# Mutating a helical minibinder against an EVE domain protein

The starting design was a 74-residue helical minibinder that lay against several loops and a helical patch of its target, an EVE domain-containing protein from Alphaproteobacteria.

Target sequence: MNYWLIKSEPFKWSWDDHKKKKVEHWDGVRNYQASNNMKAMEIGDLAFFYHSNEGKEIVGIVQCVSGYYPDPSDAKERFGMVNFKAICDMPNPVTLADIKATKSLQEMALIKQMRLSVGPVRQKEWDTICKMGELSPSALDKAVKEHQKTSNDIGKK

Starting binder: GEEELEEYLDENPKSNEIESDYLLKQIETGGLIKDLTVEEFEKMSLKEQNKIIQDFVDNNPDEILEYVKKKVAQ

Structure prediction before any mutation:
């Protein structure tokens, strides 16, 4: 199981928007590092949904439900995308300020690579942030299992 | 410098990644990324590509700040 963080500007595409759609393709990535991180994703991997700019907080959890495939909006045919399914809210949003104040998170890609819209999250970093946001491992596991029962999107793209 | 870039990103609402065309130009012209061809870069592993990009960003904060400012101004 790999863990990630994906960034979205809330007035362009908010967590509420993603929850309404349930599953949406993550198009428009034109940065090699972010694209390479999406290429490394596996179906079932989890990601924090982070509101960038004025939000600056982790507000939800999504799951990668597709492999990497071409982004039709890329006229140069260089980059692709993956699909993310909304899994659950972060019970208490975890702000960038809270993360910066947490010593064990200082090597996190969110801190060291602030310009990166799709970045890795280490297991210990994931666990720490979930604890800060009051999302227990059992609650997350339950939410993942419930979405598997109600969706057939996994493995189709 | 690096501190100036971080302040600018915190004060600006737009998320500004380095787009591939800008990066490839730095490789192609031998400007800020030297001793590498675009063909060599594109054949590298994902880890190797990410390292080159991260080194470029870390070593060139003033140039990156200029890039970001131009991008926000459009």
């Amino acid at each position: 199981m790999n863990y990630w963080l994906i960034k979205s500007e809330p007035f362009k595409w908010s967590w509420d928007d993603h929850k309404k759609k349930k599953v949406e393709h993550w198009d428009g990535v034109r940065n090699y590092q972010a694209s390479n991180n999406m290429k490394a994703m596996e179906i079932g991997d989890l990601a924090f949904f982070y509101h960038s700019n004025e939000g600056k907080e982790i507000v939800g959890i999504v799951q990668c439900v597709s492999g990497y495939y071409p982004d039709p909006s890329d006229a140069k045919e260089r980059f692709g995308m993956v699909n993310f399914k909304a899994i659950c809210d972060m019970p208490n949003p975890v702000t960038l300020a809270d993360i910066k104040a947490t010593k064990s998170l200082q090597e996190m890609a969110l801190i060291k690579q602030m310009r990166l819209s799709v970045g890795p999250v280490r297991q210990k970093e994931w666990d720490t942030i979930c604890k800060m946001g009051e999302l227990s491992p059992s609650a997350l596991d339950k939410a993942v299992k419930e979405h598997q029962k109600t969706s057939n999107d996994i493995g189709k793209k | 410098g690096e501190e100036e870039l971080e302040e600018y990103l915190d004060e600006n609402p737009k998320s500004n990644e380095i787009e591939s065309d800008y990066l490839l130009k730095q490789i192609e012209t031998g400007g800020l990324i030297k001793d590498l061809t675009v063909e060599e870069f594109e054949k590298m592993s994902l880890k190797e590509q990410n390292k080159i990009i991260q080194d470029f960003v870390d070593n060139n904060p003033d140039e990156i700040l200029e890039y970001v400012k131009k991008k926000v101004a459009q």

The binder's first helix rested on target Met114 and Arg115. Its second ran past target Arg30, Asn31 and Tyr32, with binder Asp21 forming salt bridges to target Lys76 and Arg78. The third helix also touched target Tyr32, while the fourth met target Gln33, Asn36 and Gln113.

Every structure here, and every gain, loss or tie, is a computational estimate rather than a measurement.

## N50P

N50P was predicted to weaken binding relative to the starting design. Binder Asn50, in the fourth helix, had hydrogen-bonded to target Asn36 and, through its backbone, to Gln33. Proline lacks both the side-chain amide and a backbone NH, so it may have disrupted the helix along with the contacts. The mutant could not be placed reliably on the target.

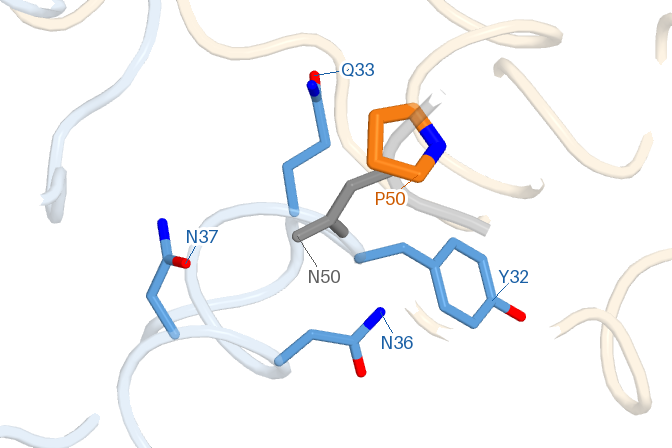
N50P near target Tyr32, Gln33 and Asn36, with the old side chain gray, the new one orange and target residues blue. Here and below, any dashes link polar atoms that lie close in one sampled model; a bond that most other predictions lack is treated as absent in the text.

## P13T/N16Q

The double mutant P13T/N16Q was far superior by the score and became the running best. In the second helix, Pro13 had only grazed target Glu9, whereas Thr13 hydrogen-bonded to it. Asn16 had brushed target Arg115, and Gln16 lightly touched Arg30, Asn31 and Ser117 as well.

The binder also shifted: its Glu17 let go of target Asn31 and Ser117, while its Glu6 gained hydrogen bonds to the backbone of target Met114 and Arg115. A new hydroxyl, a longer amide and the removal of a proline could all have contributed, so neither mutation can take the credit alone.

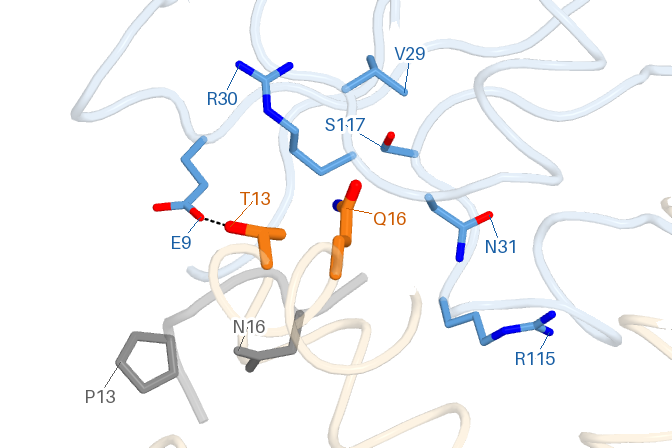
P13T/N16Q near target Glu9, Arg30, Asn31 and Arg115, with the old binder overlaid on the new pose.

## Q54Y

Q54Y was predicted to be very harmful. In the fourth helix, Gln54 had hydrogen-bonded to target Gln33 and Gln113, but tyrosine merely rested against Gln33. Binder Glu6 also lost its hold on the target's 113–115 loop, despite new contacts at binder Asp10 and Glu11. The rigid ring may have been too bulky for this polar spot.

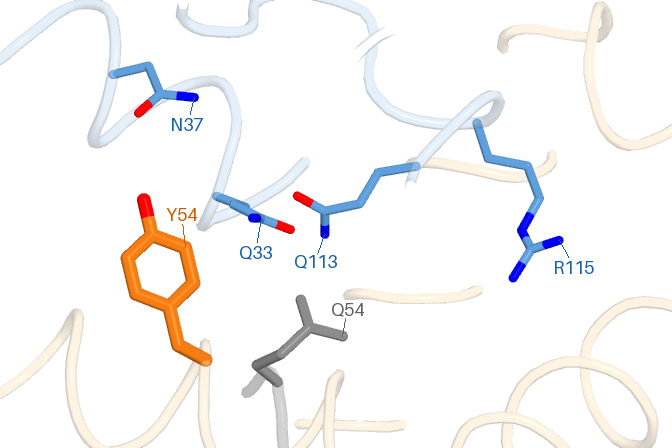
Q54Y beside target Gln33, Gln113 and Arg115.

## D10E

Lengthening a first-helix acid with D10E gave a mutant that was inferior by the score. Like Asp10, Glu10 paired with target Lys7 and lay against Met114, and it added a hydrogen bond to the Arg115 backbone. However, binder Glu6 lost its bonds to that same loop, suggesting that the longer side chain competed with its neighbor.

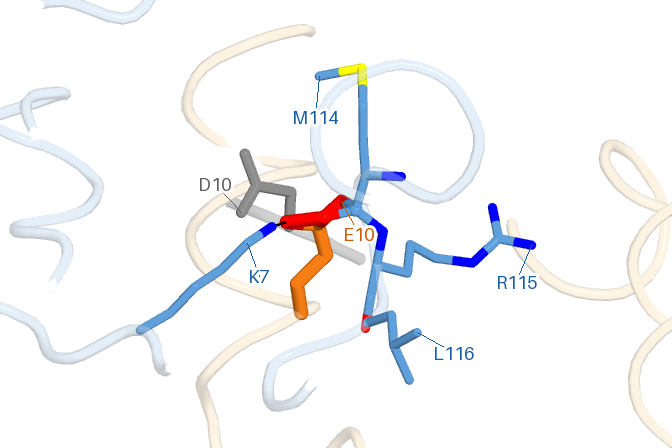
D10E with target Lys7, Met114 and Arg115.

## Q54T

Q54T was predicted to be harmless but no improvement, so Gln54 stayed. Threonine kept only a glancing contact with target Gln33 and Gln113. The glutamine's hydrogen bonds therefore seemed dispensable, which made bulk the likelier problem with tyrosine.

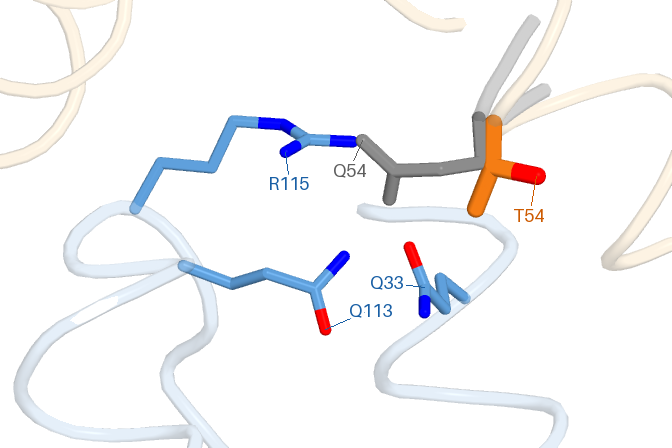
Q54T near target Gln33 and Gln113.

## D21A

With D21A, predicted binding weakened. Alanine made no lasting target contact in place of the salt bridges from Asp21 to target Lys76 and Arg78, and binder Glu17 lost its pairing with Lys76 too. This basic patch appeared to favor a negative charge on the second helix.

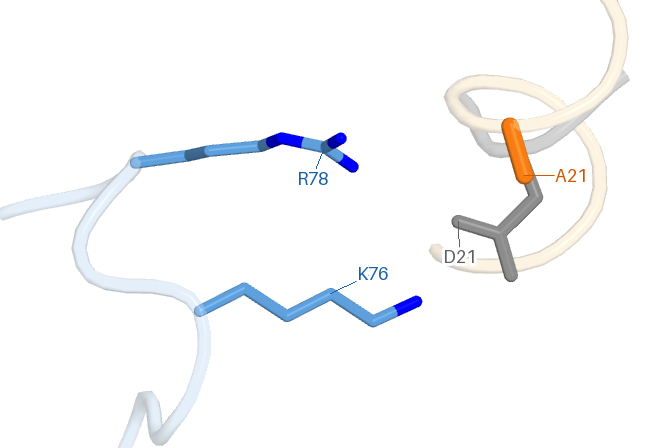
D21A opposite target Lys76 and Arg78.

## L24A

The L24A mutant was far inferior by the score. Leu24, in the second helix, had nestled against target Tyr32 and Arg78. Alanine still touched both, but a methyl group probably covered much less of the aromatic ring. Binder Ile27 came into contact with Tyr32, and binder Glu6 lost its bonds to the target backbone, hinting at a wider change in fit.

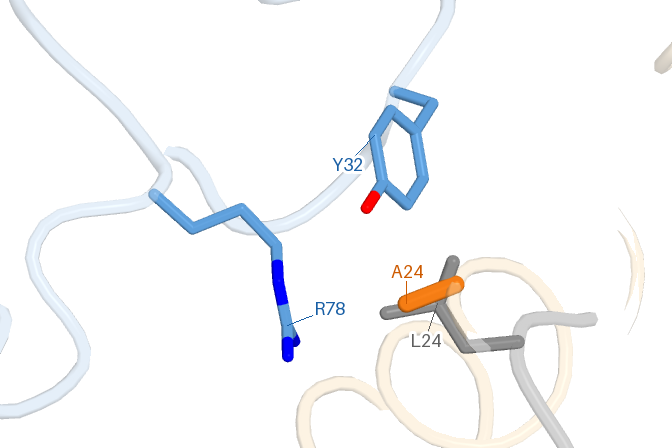
L24A against target Tyr32 and Arg78.

## I53S

I53S was predicted to be harmful. Ile53, in the fourth helix, had leaned on target Tyr32 and Gln33, and serine reached only Gln33. Binder Glu7 and Asp10 also came away from target Met114, while binder Glu11 approached the like-charged target Glu9. A small polar residue may have been a poor replacement for branched hydrocarbon here.

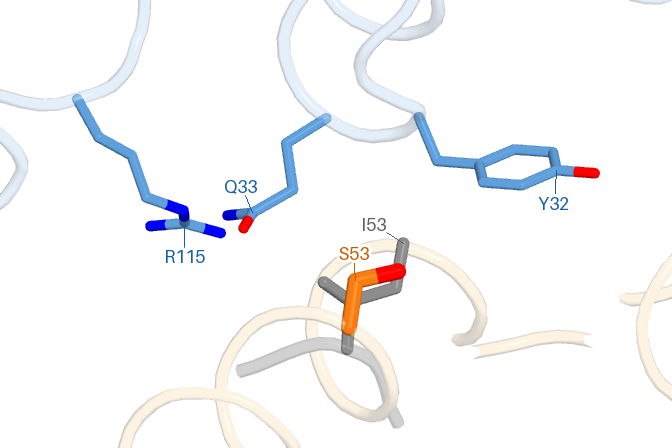
I53S near target Tyr32 and Gln33.

## L9R

L9R weakened predicted binding. Leu9, in the first helix, had lain against target Arg115, whereas the new arginine ended up close to target Lys12, another positive charge. The binder shifted, gaining contacts around target Gly28 and Arg30 but losing those from its Glu6 to the 113–115 loop. Lost nonpolar packing and charge repulsion were both plausible causes.

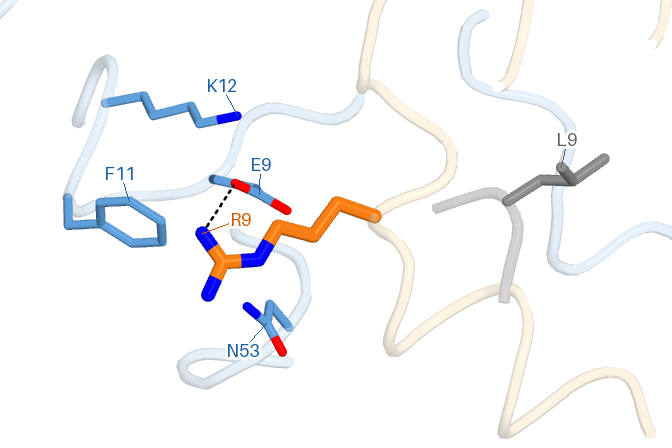
L9R near target Glu9 and Lys12, with the old binder superimposed on the new pose.

## D10L

By the score, D10L was inferior to the running best. Leucine touched target Arg115 but gave up the aspartate's salt bridge to Lys7 and its contact with Met114. As with D10E, binder Glu6 lost its bonds to the target backbone. Since glutamate had kept the charge and still fared worse, the short reach of aspartate probably mattered.

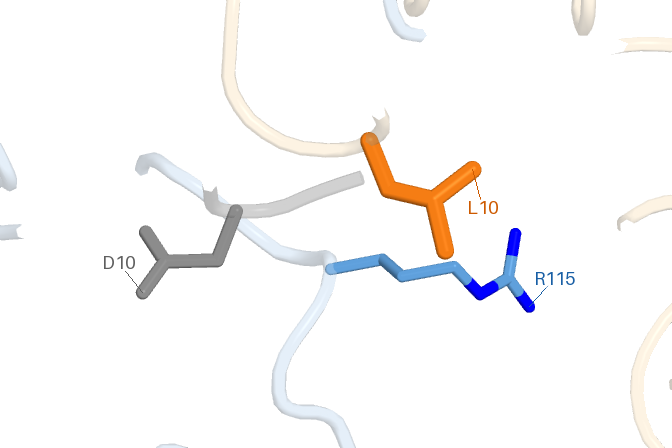
D10L beside target Arg115, with the old binder overlaid on the new pose.

## E17K

The charge reversal E17K was predicted to weaken binding sharply. In the second helix, Glu17 had rested on target Arg30 and paired with Lys76, although it was also near the acidic Asp74. Lysine kept only the Arg30 contact, and binder Asp21 lost its salt bridges to target Lys76 and Arg78. A new pairing of binder Glu42 with Arg78 did not compensate. The patch seemingly behaved as positive overall, despite Asp74.

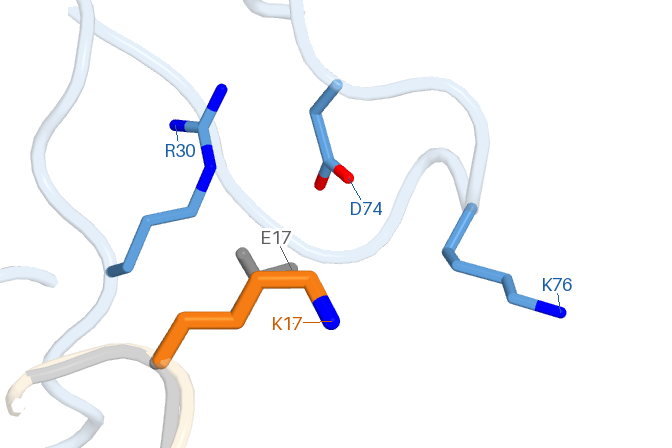
E17K among target Arg30, Asp74 and Lys76.

## E2K

E2K was predicted to be helpful and was carried forward into the running best. Glu2, at the start of the first helix, had made no stable target contact, and Lys2 only skimmed target Lys112. So faint a contact between like charges did not explain the gain.

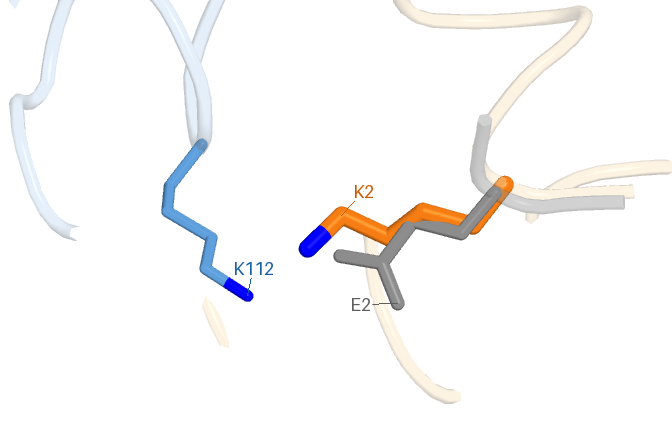
E2K near target Lys112.

## E7N/E17L

Together, E7N/E17L were predicted to be strongly harmful. In the first helix, Asn7 lost the faint contact that Glu7 had made with target Met114. Leu17 still lay against target Arg30 but could not form a salt bridge to Lys76. The result echoed E17K and suggested that the acid at position 17 mattered, though the two mutations were not separated.

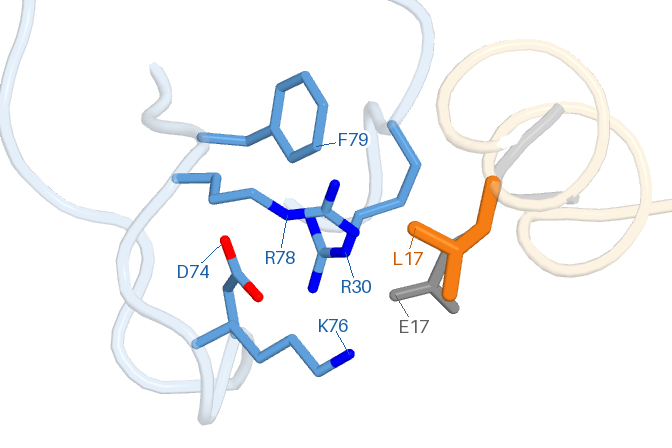
E17L with target Arg30, Asp74, Lys76 and Arg78.

## V57K

V57K proved far inferior by the score. Val57, in the fourth helix, had provided an uncharged surface for target Arg115. Lysine kept that contact and hydrogen-bonded to target Gln33, but it placed a positive charge beside the arginine, which probably outweighed the new bond. Hydrogen bonds from binder Thr13 to target Glu9 and from binder Glu19 to target Asn31 also disappeared.

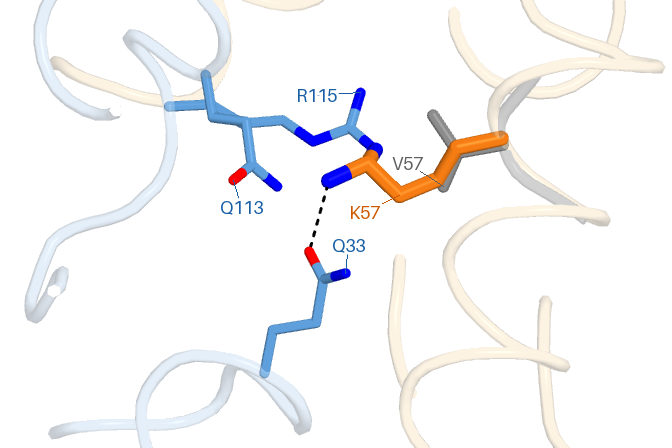
V57K near target Gln33, Gln113 and Arg115.

## E6Q

Swapping acid for amide with E6Q was predicted to weaken binding. Glu6 had hydrogen-bonded to the backbone of target Met114 and Arg115 and formed a salt bridge with the Arg115 side chain. Glutamine stayed on the loop, bonding to the backbone of Lys112 and Met114, but lost the salt bridge. Binder Thr13 also lost its bond to target Glu9. With the two side chains so similar in size, the carboxylate was probably the important feature.

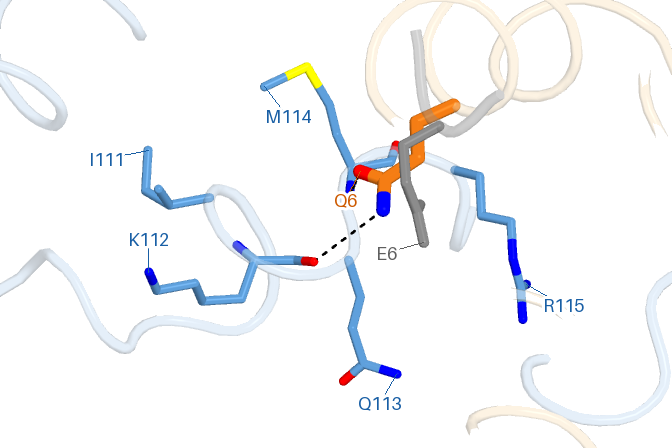
E6Q along the target stretch from Ile111 to Arg115.

## I53V

The I53V mutant was superior by the score and became the running best. Valine kept the contact with target Gln33 and lost the one with Tyr32, while binder Glu17 gained a salt bridge to target Arg78. Serine had also lost Tyr32, so that contact alone could not explain either result. Valine may have kept enough nonpolar bulk while letting the binder settle more comfortably.

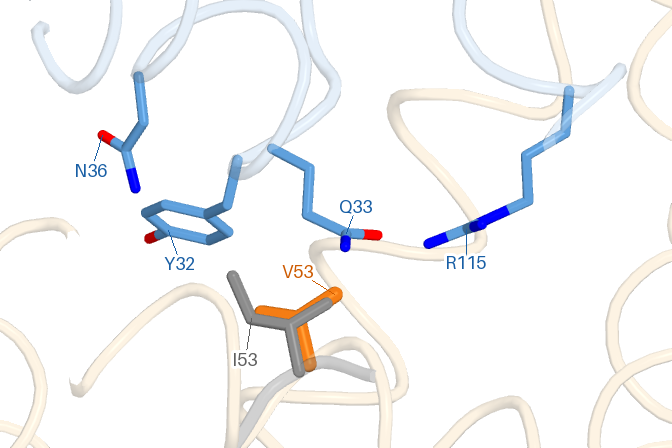
I53V near target Tyr32, Gln33 and Asn36.

## E19R/F41V

E19R/F41V was predicted to be severely harmful, and the mutant had no dependable placement on the target. Glu19, in the second helix, had hydrogen-bonded to target Asn31 and paired with Arg115, while Phe41, in the third, had rested on target Tyr32. Arginine could have repelled Arg115 and valine could have left a gap beside Tyr32, but their shares of the loss were unresolved.

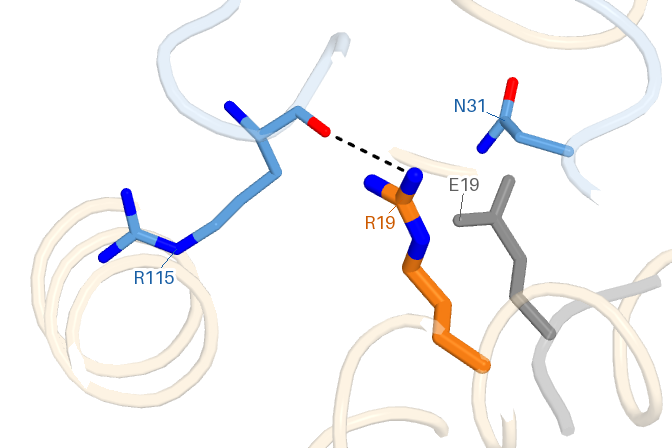
E19R near target Asn31 and Arg115.

## The final design

The best design overall carried E2K/P13T/N16Q/I53V. It was far superior to the start by the score, and its interface was modelled with confidence.

Final binder: GKEELEEYLDENTKSQEIESDYLLKQIETGGLIKDLTVEEFEKMSLKEQNKIVQDFVDNNPDEILEYVKKKVAQ

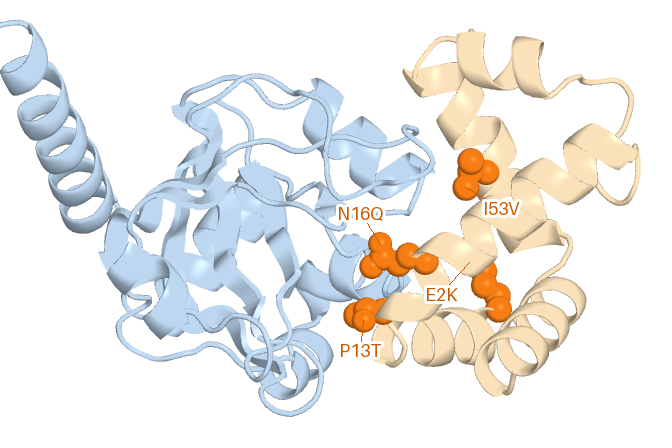
The final complex, with the target pale blue, the binder pale orange and the side chains that differ from the start as orange spheres.

## What the predictions favor for this target

The predictions favored acidic side chains facing the target's basic residues: binder Glu17 and Asp21 at target Lys76 and Arg78, the short Asp10 at target Lys7, and Glu6 at target Arg115. Binder Glu19 also paired with Arg115, though it was never changed alone. The bonds from Glu6 to the target backbone deserve protection, since many inferior mutants lost them.

Nonpolar packing was favored alongside these charges. Binder Leu24 covered target Tyr32 together with Leu23 and Phe41, binder Leu9 and Val57 lay against target Arg115, and valine was the best residue tried at binder position 53, next to target Gln33. Among the polar positions, the binder did well with Thr13 and Gln16 as a pair and with Asn50 at target Asn36, while position 54 accepted glutamine or threonine.

The predictions argued against positive charges at binder positions 9, 17 and 57, losing the acid at 6 or 21, a longer side chain at 10, alanine at 24, serine at 53, proline at 50 and a bulky ring at 54.